# Reshaping a minibinder against a Nocardioides sensory transduction regulator

Our target is a sensory transduction regulator from Nocardioides.

Target sequence: MQATLTDVDPFDLPEWLGTHDVVWASDEGLRTGHLVRGRLTAQAGEEVACDLLAVDEAYPEPVVDSAIRLRVHQAWRHGQVVVGEVDGRLALAVPGTRFGPDLVLDALGRLARAVGAHEEQYAALLRLSR

Starting binder: GPKVEIEELADDVYRVRIILDDGRILSVIVTAKLEGDRYVATYDPDSVSINDPNRTVSVSLYTIRDGDDWYLLVVFRIN

Every structure and outcome here is computed rather than measured.

## The strand beside the target's C-terminal end

We begin with Y39L+L73I. Binder Y39 rests on target L128 and hydrogen-bonds to its backbone, while binder L73 touches target L105 and A123. Under these swaps, predicted affinity holds steady, so the starting design stays our baseline. L39 gives up the hydrogen bond but still touches target L128, and I73 trades target A123 for L125. Similar greasy contacts probably stand in for the old ones.

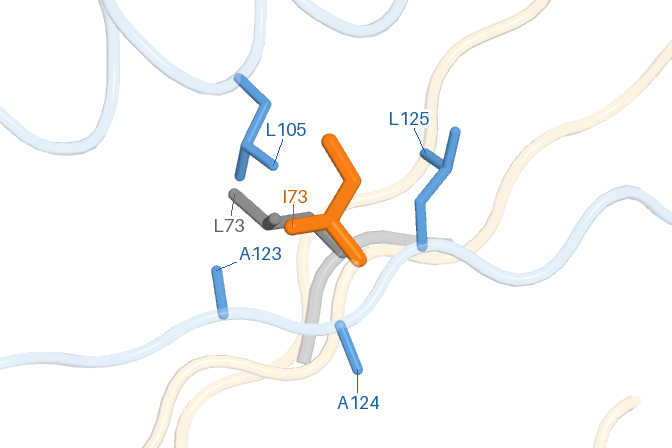
L73I beside target L105, A123 and L125, with the old side chain gray, the new one orange and target residues blue. The close-ups each come from a single predicted structure, whose polar contacts are dashed; only those that persist from model to model count as bonds in the text.

Next is R38K+F76W. Binder R38 has no regular partner, and F76 pairs with target Y122 through the backbone. Per the model, binding moves downward, and the variant finds no reliable placement. Tryptophan may be too bulky for this paired strand, though we cannot separate the swaps.

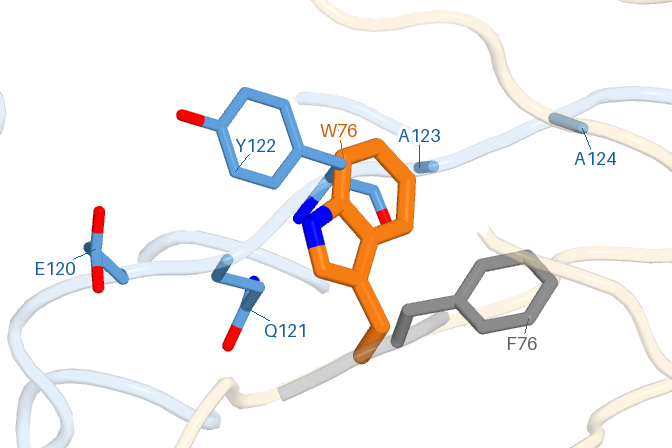
F76W laid onto the earlier design's pose, near target E120 to A124.

Now take Y14F+I78L. Binder Y14 touches target L126, and I78 lies against target E120 and Y122, pairing with the backbone of E120. The swaps appear inconsequential for predicted binding, and we keep the baseline. Both new residues preserve those contacts, which may explain the tie, although the salt bridge from binder R24 to target E120 disappears.

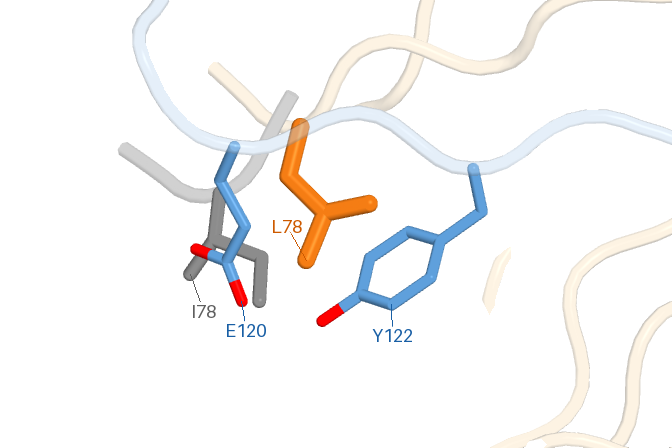
I78L with target E120 and Y122.

## The hydrophobic contacts on either side

In L26F+I64V+R65P, binder L26 starts against target Y122, I64 nestles among target W24, V104, L105 and L108, and R65 grazes target W24 to S26. The predicted advantage goes to the baseline. The variant's position is uncertain, but proline lacks the amide hydrogen used in strand pairing, and valine would fill less of that hydrophobic patch.

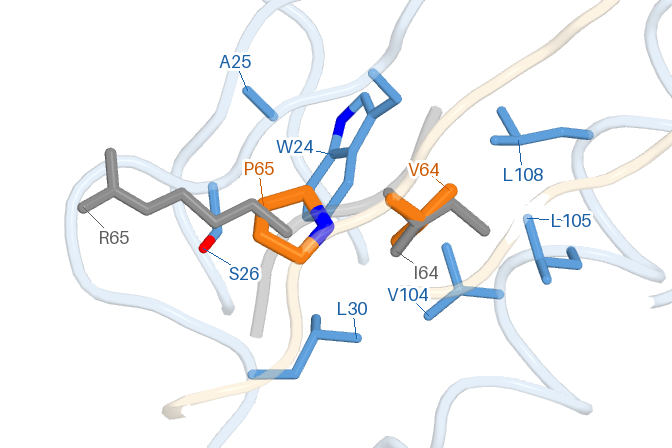
I64V+R65P near target W24, S26, V104, L105 and L108.

Consider Y14W+F76L, where binder Y14 touches target L126 and F76 pairs with the backbone of target Y122. This variant is predicted to outperform the baseline, and it takes over that role. W14 covers both target L126 and L128, while L76 keeps the backbone pairing. The wider ring plausibly buries more of the leucine surface, but either swap could be responsible.

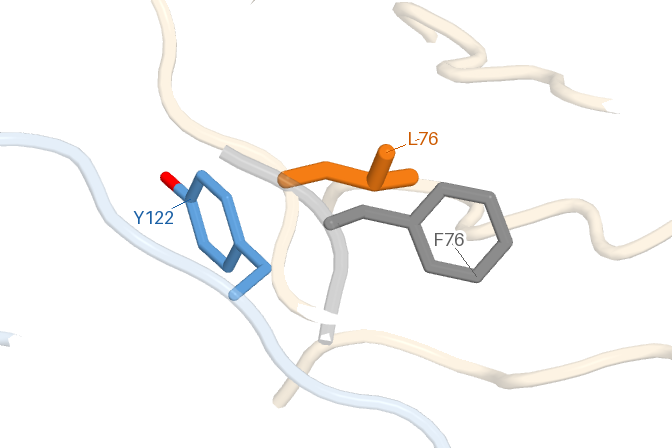
F76L beside target Y122.

With I18V+L26V, we shorten binder I18, which touches target Y122 and A123, and L26, which now only brushes Y122. The target is expected to find this a looser partner. V18 retains only target Y122, and V26 has no lasting contact. The valines probably leave that ring less well covered.

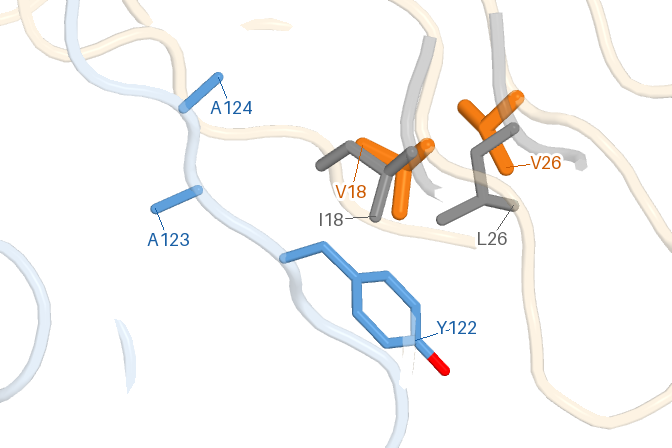
I18V+L26V near target Y122, A123 and A124.

## The strand beside target D21 to W24

Then comes W14M+S60M+Y62Q. Binder W14 spans target L126 and L128, S60 skims target T19, and Y62 lightly touches target V22 and L108. Under these swaps, predicted affinity goes down. There is no dependable pose to inspect, though removing aromatic rings from hydrophobic surfaces is a plausible cost.

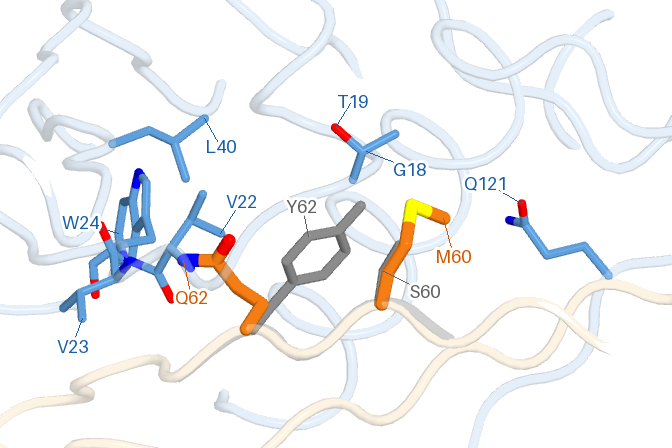
Y62Q+S60M laid onto the earlier design's pose, near target G18, T19, V22 and W24.

In L61E+I64Y+D66Y, binder L61 pairs with the backbone of target V22, I64 touches target V104, and D66 grazes target L30 and R31. Modelled binding moves downward, with no settled arrangement of the chains. Glutamate near target D21 could be repelled, and the tyrosines might crowd the site.

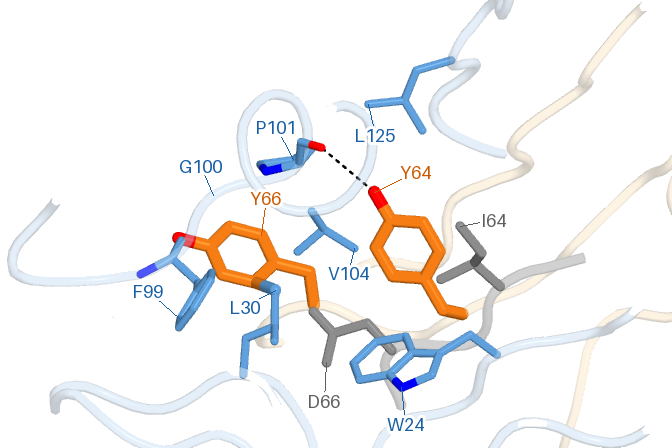
I64Y+D66Y near target W24, L30, P101 and V104.

I64P+R65W+V75I changes binder I64 at target V104, R65 at the fringe of target S26, and V75 at target Q121. The set appears detrimental to predicted binding. The model cannot place this variant with confidence; a proline within the strand is again a suspect.

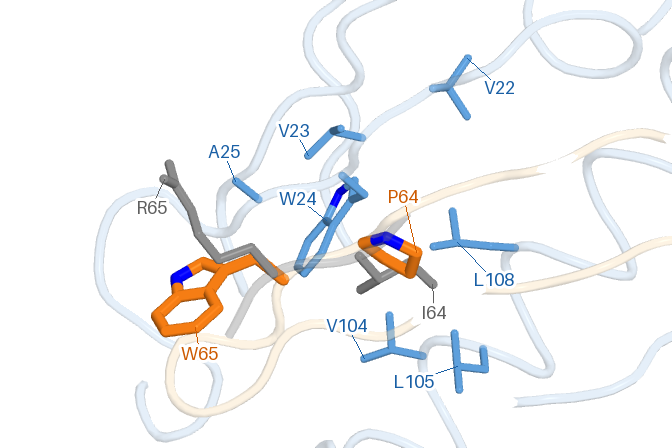
R65W+I64P laid onto the earlier design's pose, near target W24, A25, V104 and L108.

W14Y+T63P+L76F restores the original residues at binder 14, over target L126 and L128, and at 76, beside target Y122. It also replaces binder T63, which pairs with the backbone of target W24. The computed comparison favors the baseline, and the variant's pose is unresolved. Proline would likely disturb that pairing, but undoing the earlier gain could matter too.

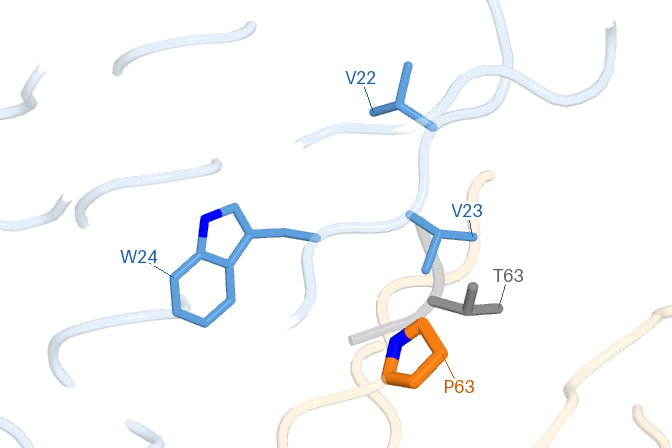
T63P beside target V22, V23 and W24.

Now for R24Y+Y62E. Binder R24 forms a salt bridge with target E120, and Y62 lies lightly on target V22 and L108. The variant is predicted to underperform the baseline by a wide margin. No trustworthy pose emerges. Since the R24 bridge has vanished before without penalty, a negative charge facing hydrophobic residues may be the larger problem.

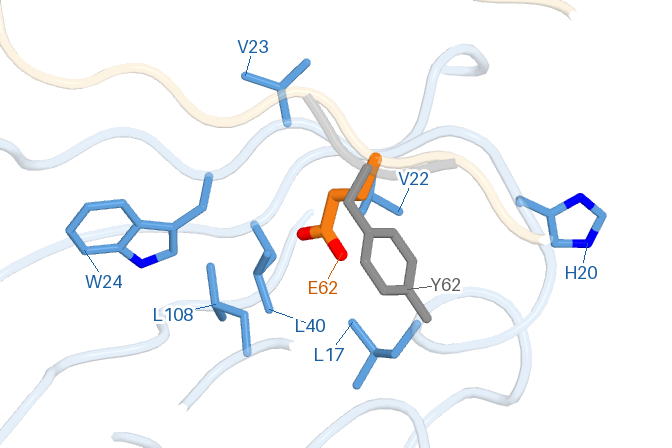
Y62E laid onto the earlier design's pose, near target L17, V22, W24 and L108.

## Around target D21, Y122 and L126

In K3R+Y43K+L72V, binder K3 and Y43 have no consistent contacts in the baseline, while L72 pairs with the backbone of target L126 and touches L128. The target is predicted to find this a much tighter partner, and it becomes our baseline. K43 forms a salt bridge with target D21, V72 touches both target leucines, and R3 still has no partner. Binder V30 also meets target L126, and L61 engages target D21. Charge pairing and a snugger fit from strand-friendly valine may both contribute.

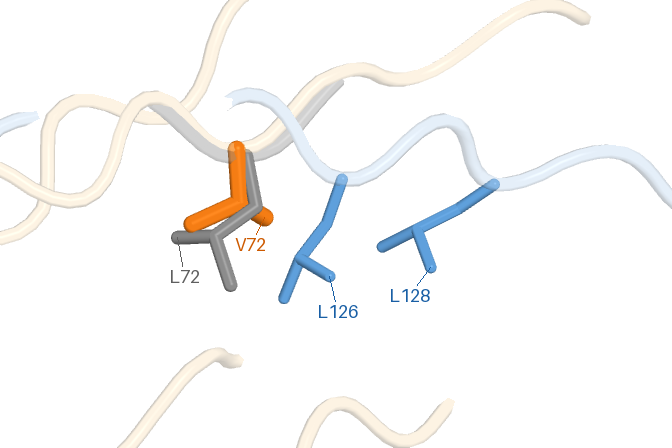
L72V with target L126 and L128.

Next, S60D+N79Q. Binder S60 hydrogen-bonds to the backbone of target G18, and N79 just reaches target H118. Under this pair, predicted affinity goes down sharply. Q79 changes little, but D60 only skims target T19 to D21, and binder residues 60 and 77 both lose their bonds to target G18. Repulsion from target D21 is a reasonable guess.

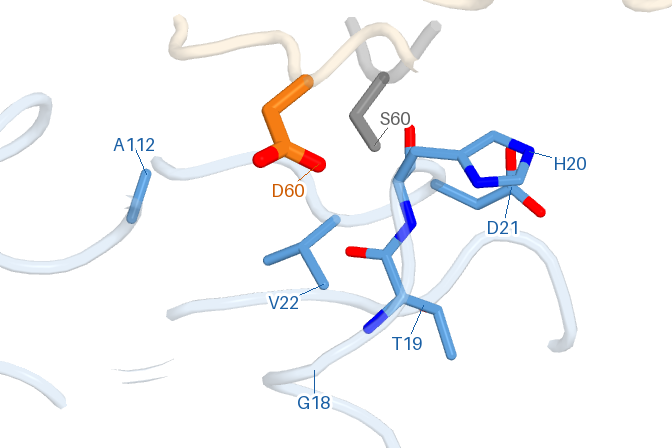
S60D near target G18, T19, H20 and D21.

Turning to L61W+R65A, binder L61 pairs with target V22 and both touches and hydrogen-bonds to target D21, while R65 brushes target W24. Per the model, binding moves far downward. W61 keeps only the V22 pairing, A65 grazes target S26, and binder D66 loses its salt bridge to target R31. The large ring may fit poorly beside D21, though losing the arginine could also count.

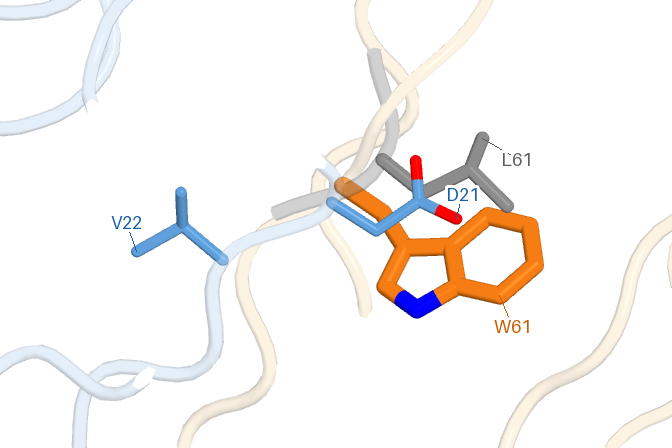
L61W beside target D21 and V22.

P2R+R65P replaces binder P2, which rests on target Y122, and R65, at the edge of target W24. These swaps appear strongly detrimental to predicted binding, and the pose is in doubt. As with the earlier strand prolines, disrupted pairing is plausible, and the cover over Y122 may suffer as well.

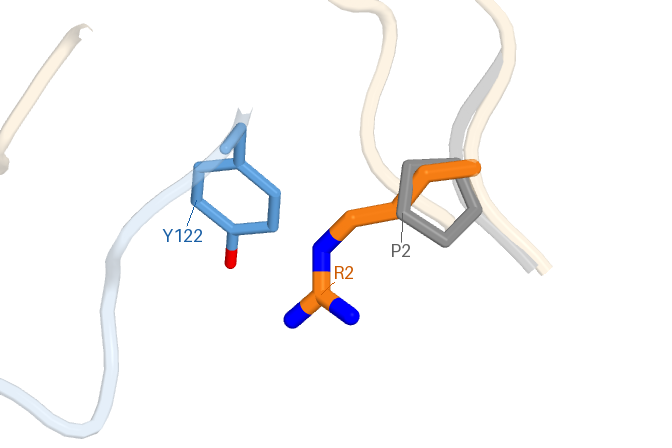
P2R laid onto the earlier design's pose, beside target Y122.

In Y39S+L61H+V74W, binder Y39 touches target L128, L61 engages target D21 and V22, and V74 pairs with the backbone of target A124 while touching L126. The baseline has the predicted advantage. H61 adds a hydrogen bond to target D21, but S39 loses L128 and W74 loses the A124 pairing. Binder V30 and V72 also leave target L126. Those losses probably outweigh the new bond.

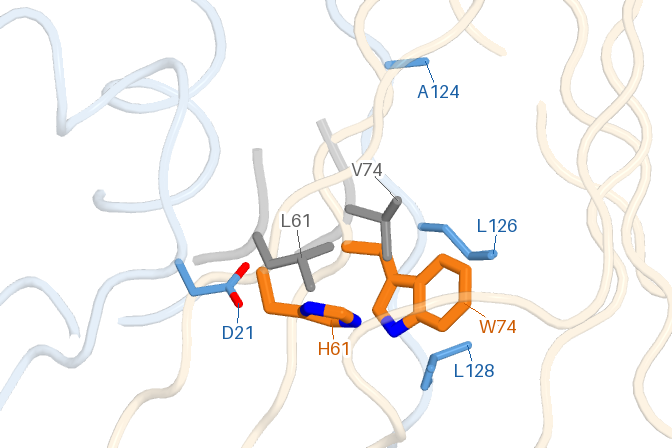
L61H+V74W with target D21, A124, L126 and L128.

## Along the target helix

Take R65L+V72W+V75W. Binder R65 grazes target W24, V72 touches target L126 and L128, and V75 meets target A112 and Q121. In the prediction, the variant underperforms the baseline. L65 still grazes W24, and W72 keeps its backbone pairing but no longer rests on L126. W75 spreads across target G109, A112, R113 and Q121 to A123, hydrogen-bonding to Q121. Such broad contact may reflect crowding rather than a good fit.

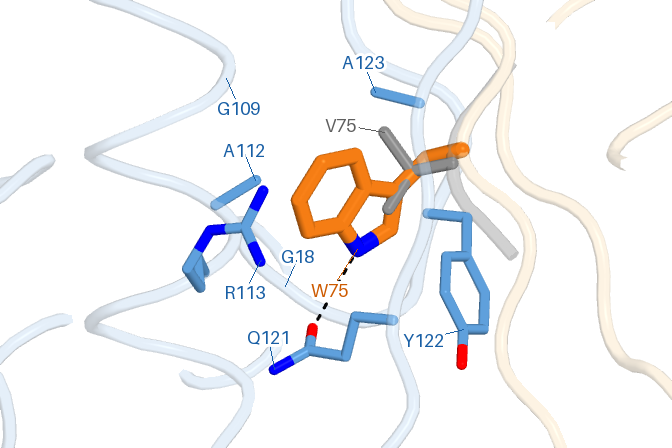
V75W among target G109, A112, R113, Q121 and A123.

With L73F+I78L, we change binder L73, on target A123, and I78, on target E120 and Y122. The target is expected to find this a much looser partner. F73 reaches target G109, L78 slips off Y122, and binder R24 loses its bridge to E120. Both I78L and L73I were tolerated in earlier combinations, so the ring may be too large for the space beside the helix.

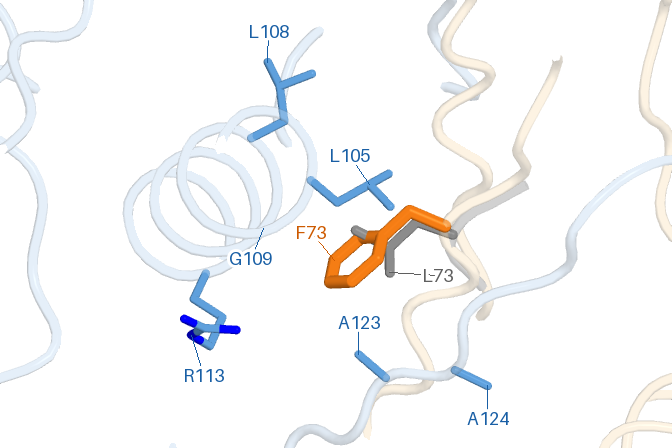
L73F near target L105, G109 and A123.

Now E8K+T56S+D66L. Binder E8 and T56 have no stable contacts, while D66 touches target L30 and P101 and forms a salt bridge with R31. Under these swaps, predicted affinity goes up greatly, and we carry them forward. K8 and S56 remain without partners, while L66 settles against target W24, P101 and V104. Filling this hydrophobic patch probably repays the lost bridge, although no variant tests D66L alone.

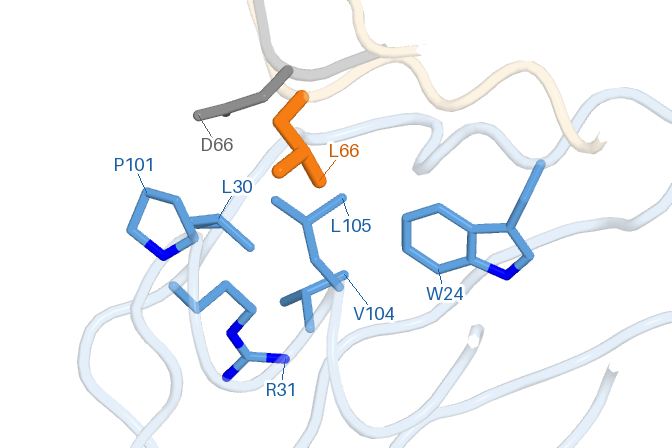
D66L among target W24, L30, R31, P101 and V104.

## What the target asks of a binder

That variant is the best overall, with a confidently modelled interface and predicted binding far above the start. It carries Y14W+F76L, K3R+Y43K+L72V and E8K+T56S+D66L.

Final binder: GPRVEIEKLADDVWRVRIILDDGRILSVIVTAKLEGDRYVATKDPDSVSINDPNRSVSVSLYTIRLGDDWYVLVVLRIN

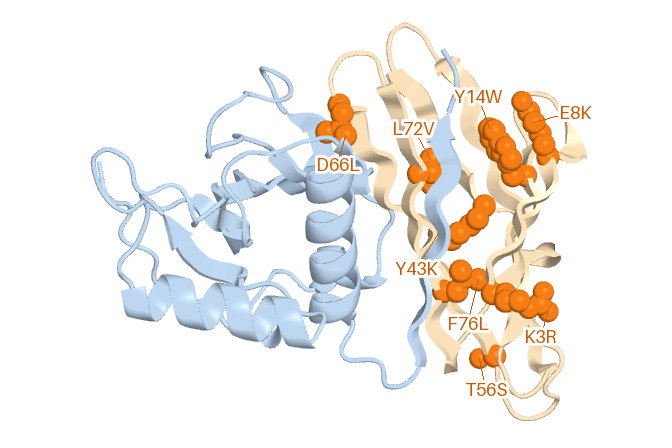
The final complex, with the target pale blue, the binder pale orange and side chains that differ from the start as orange spheres.

The predictions favor a binder that pairs backbones along both sides of the site: binder 61, 63 and 65 with target V22 and W24, and the even positions from binder 70 to 78 with target L128 back to E120.

For side chains, they favor tryptophan at binder 14 and valine at 72 over target L126 and L128, with Y39 alongside. Medium aliphatic residues suit binder 64 and 66 near target W24 and the helix, as well as 18 and 26 around target Y122. Binder 61 does best with leucine and 62 with tyrosine. Positive charges at binder 24, 43 and 55 complement target E120 and D21.

They disfavor proline at binder 63 to 65, acidic residues at 60 to 62, and large aromatic rings at 72 to 76. Because the swaps came in groups, these preferences remain inferences, and the recurring theme is to keep the strands paired and fill hydrophobic space without crowding it.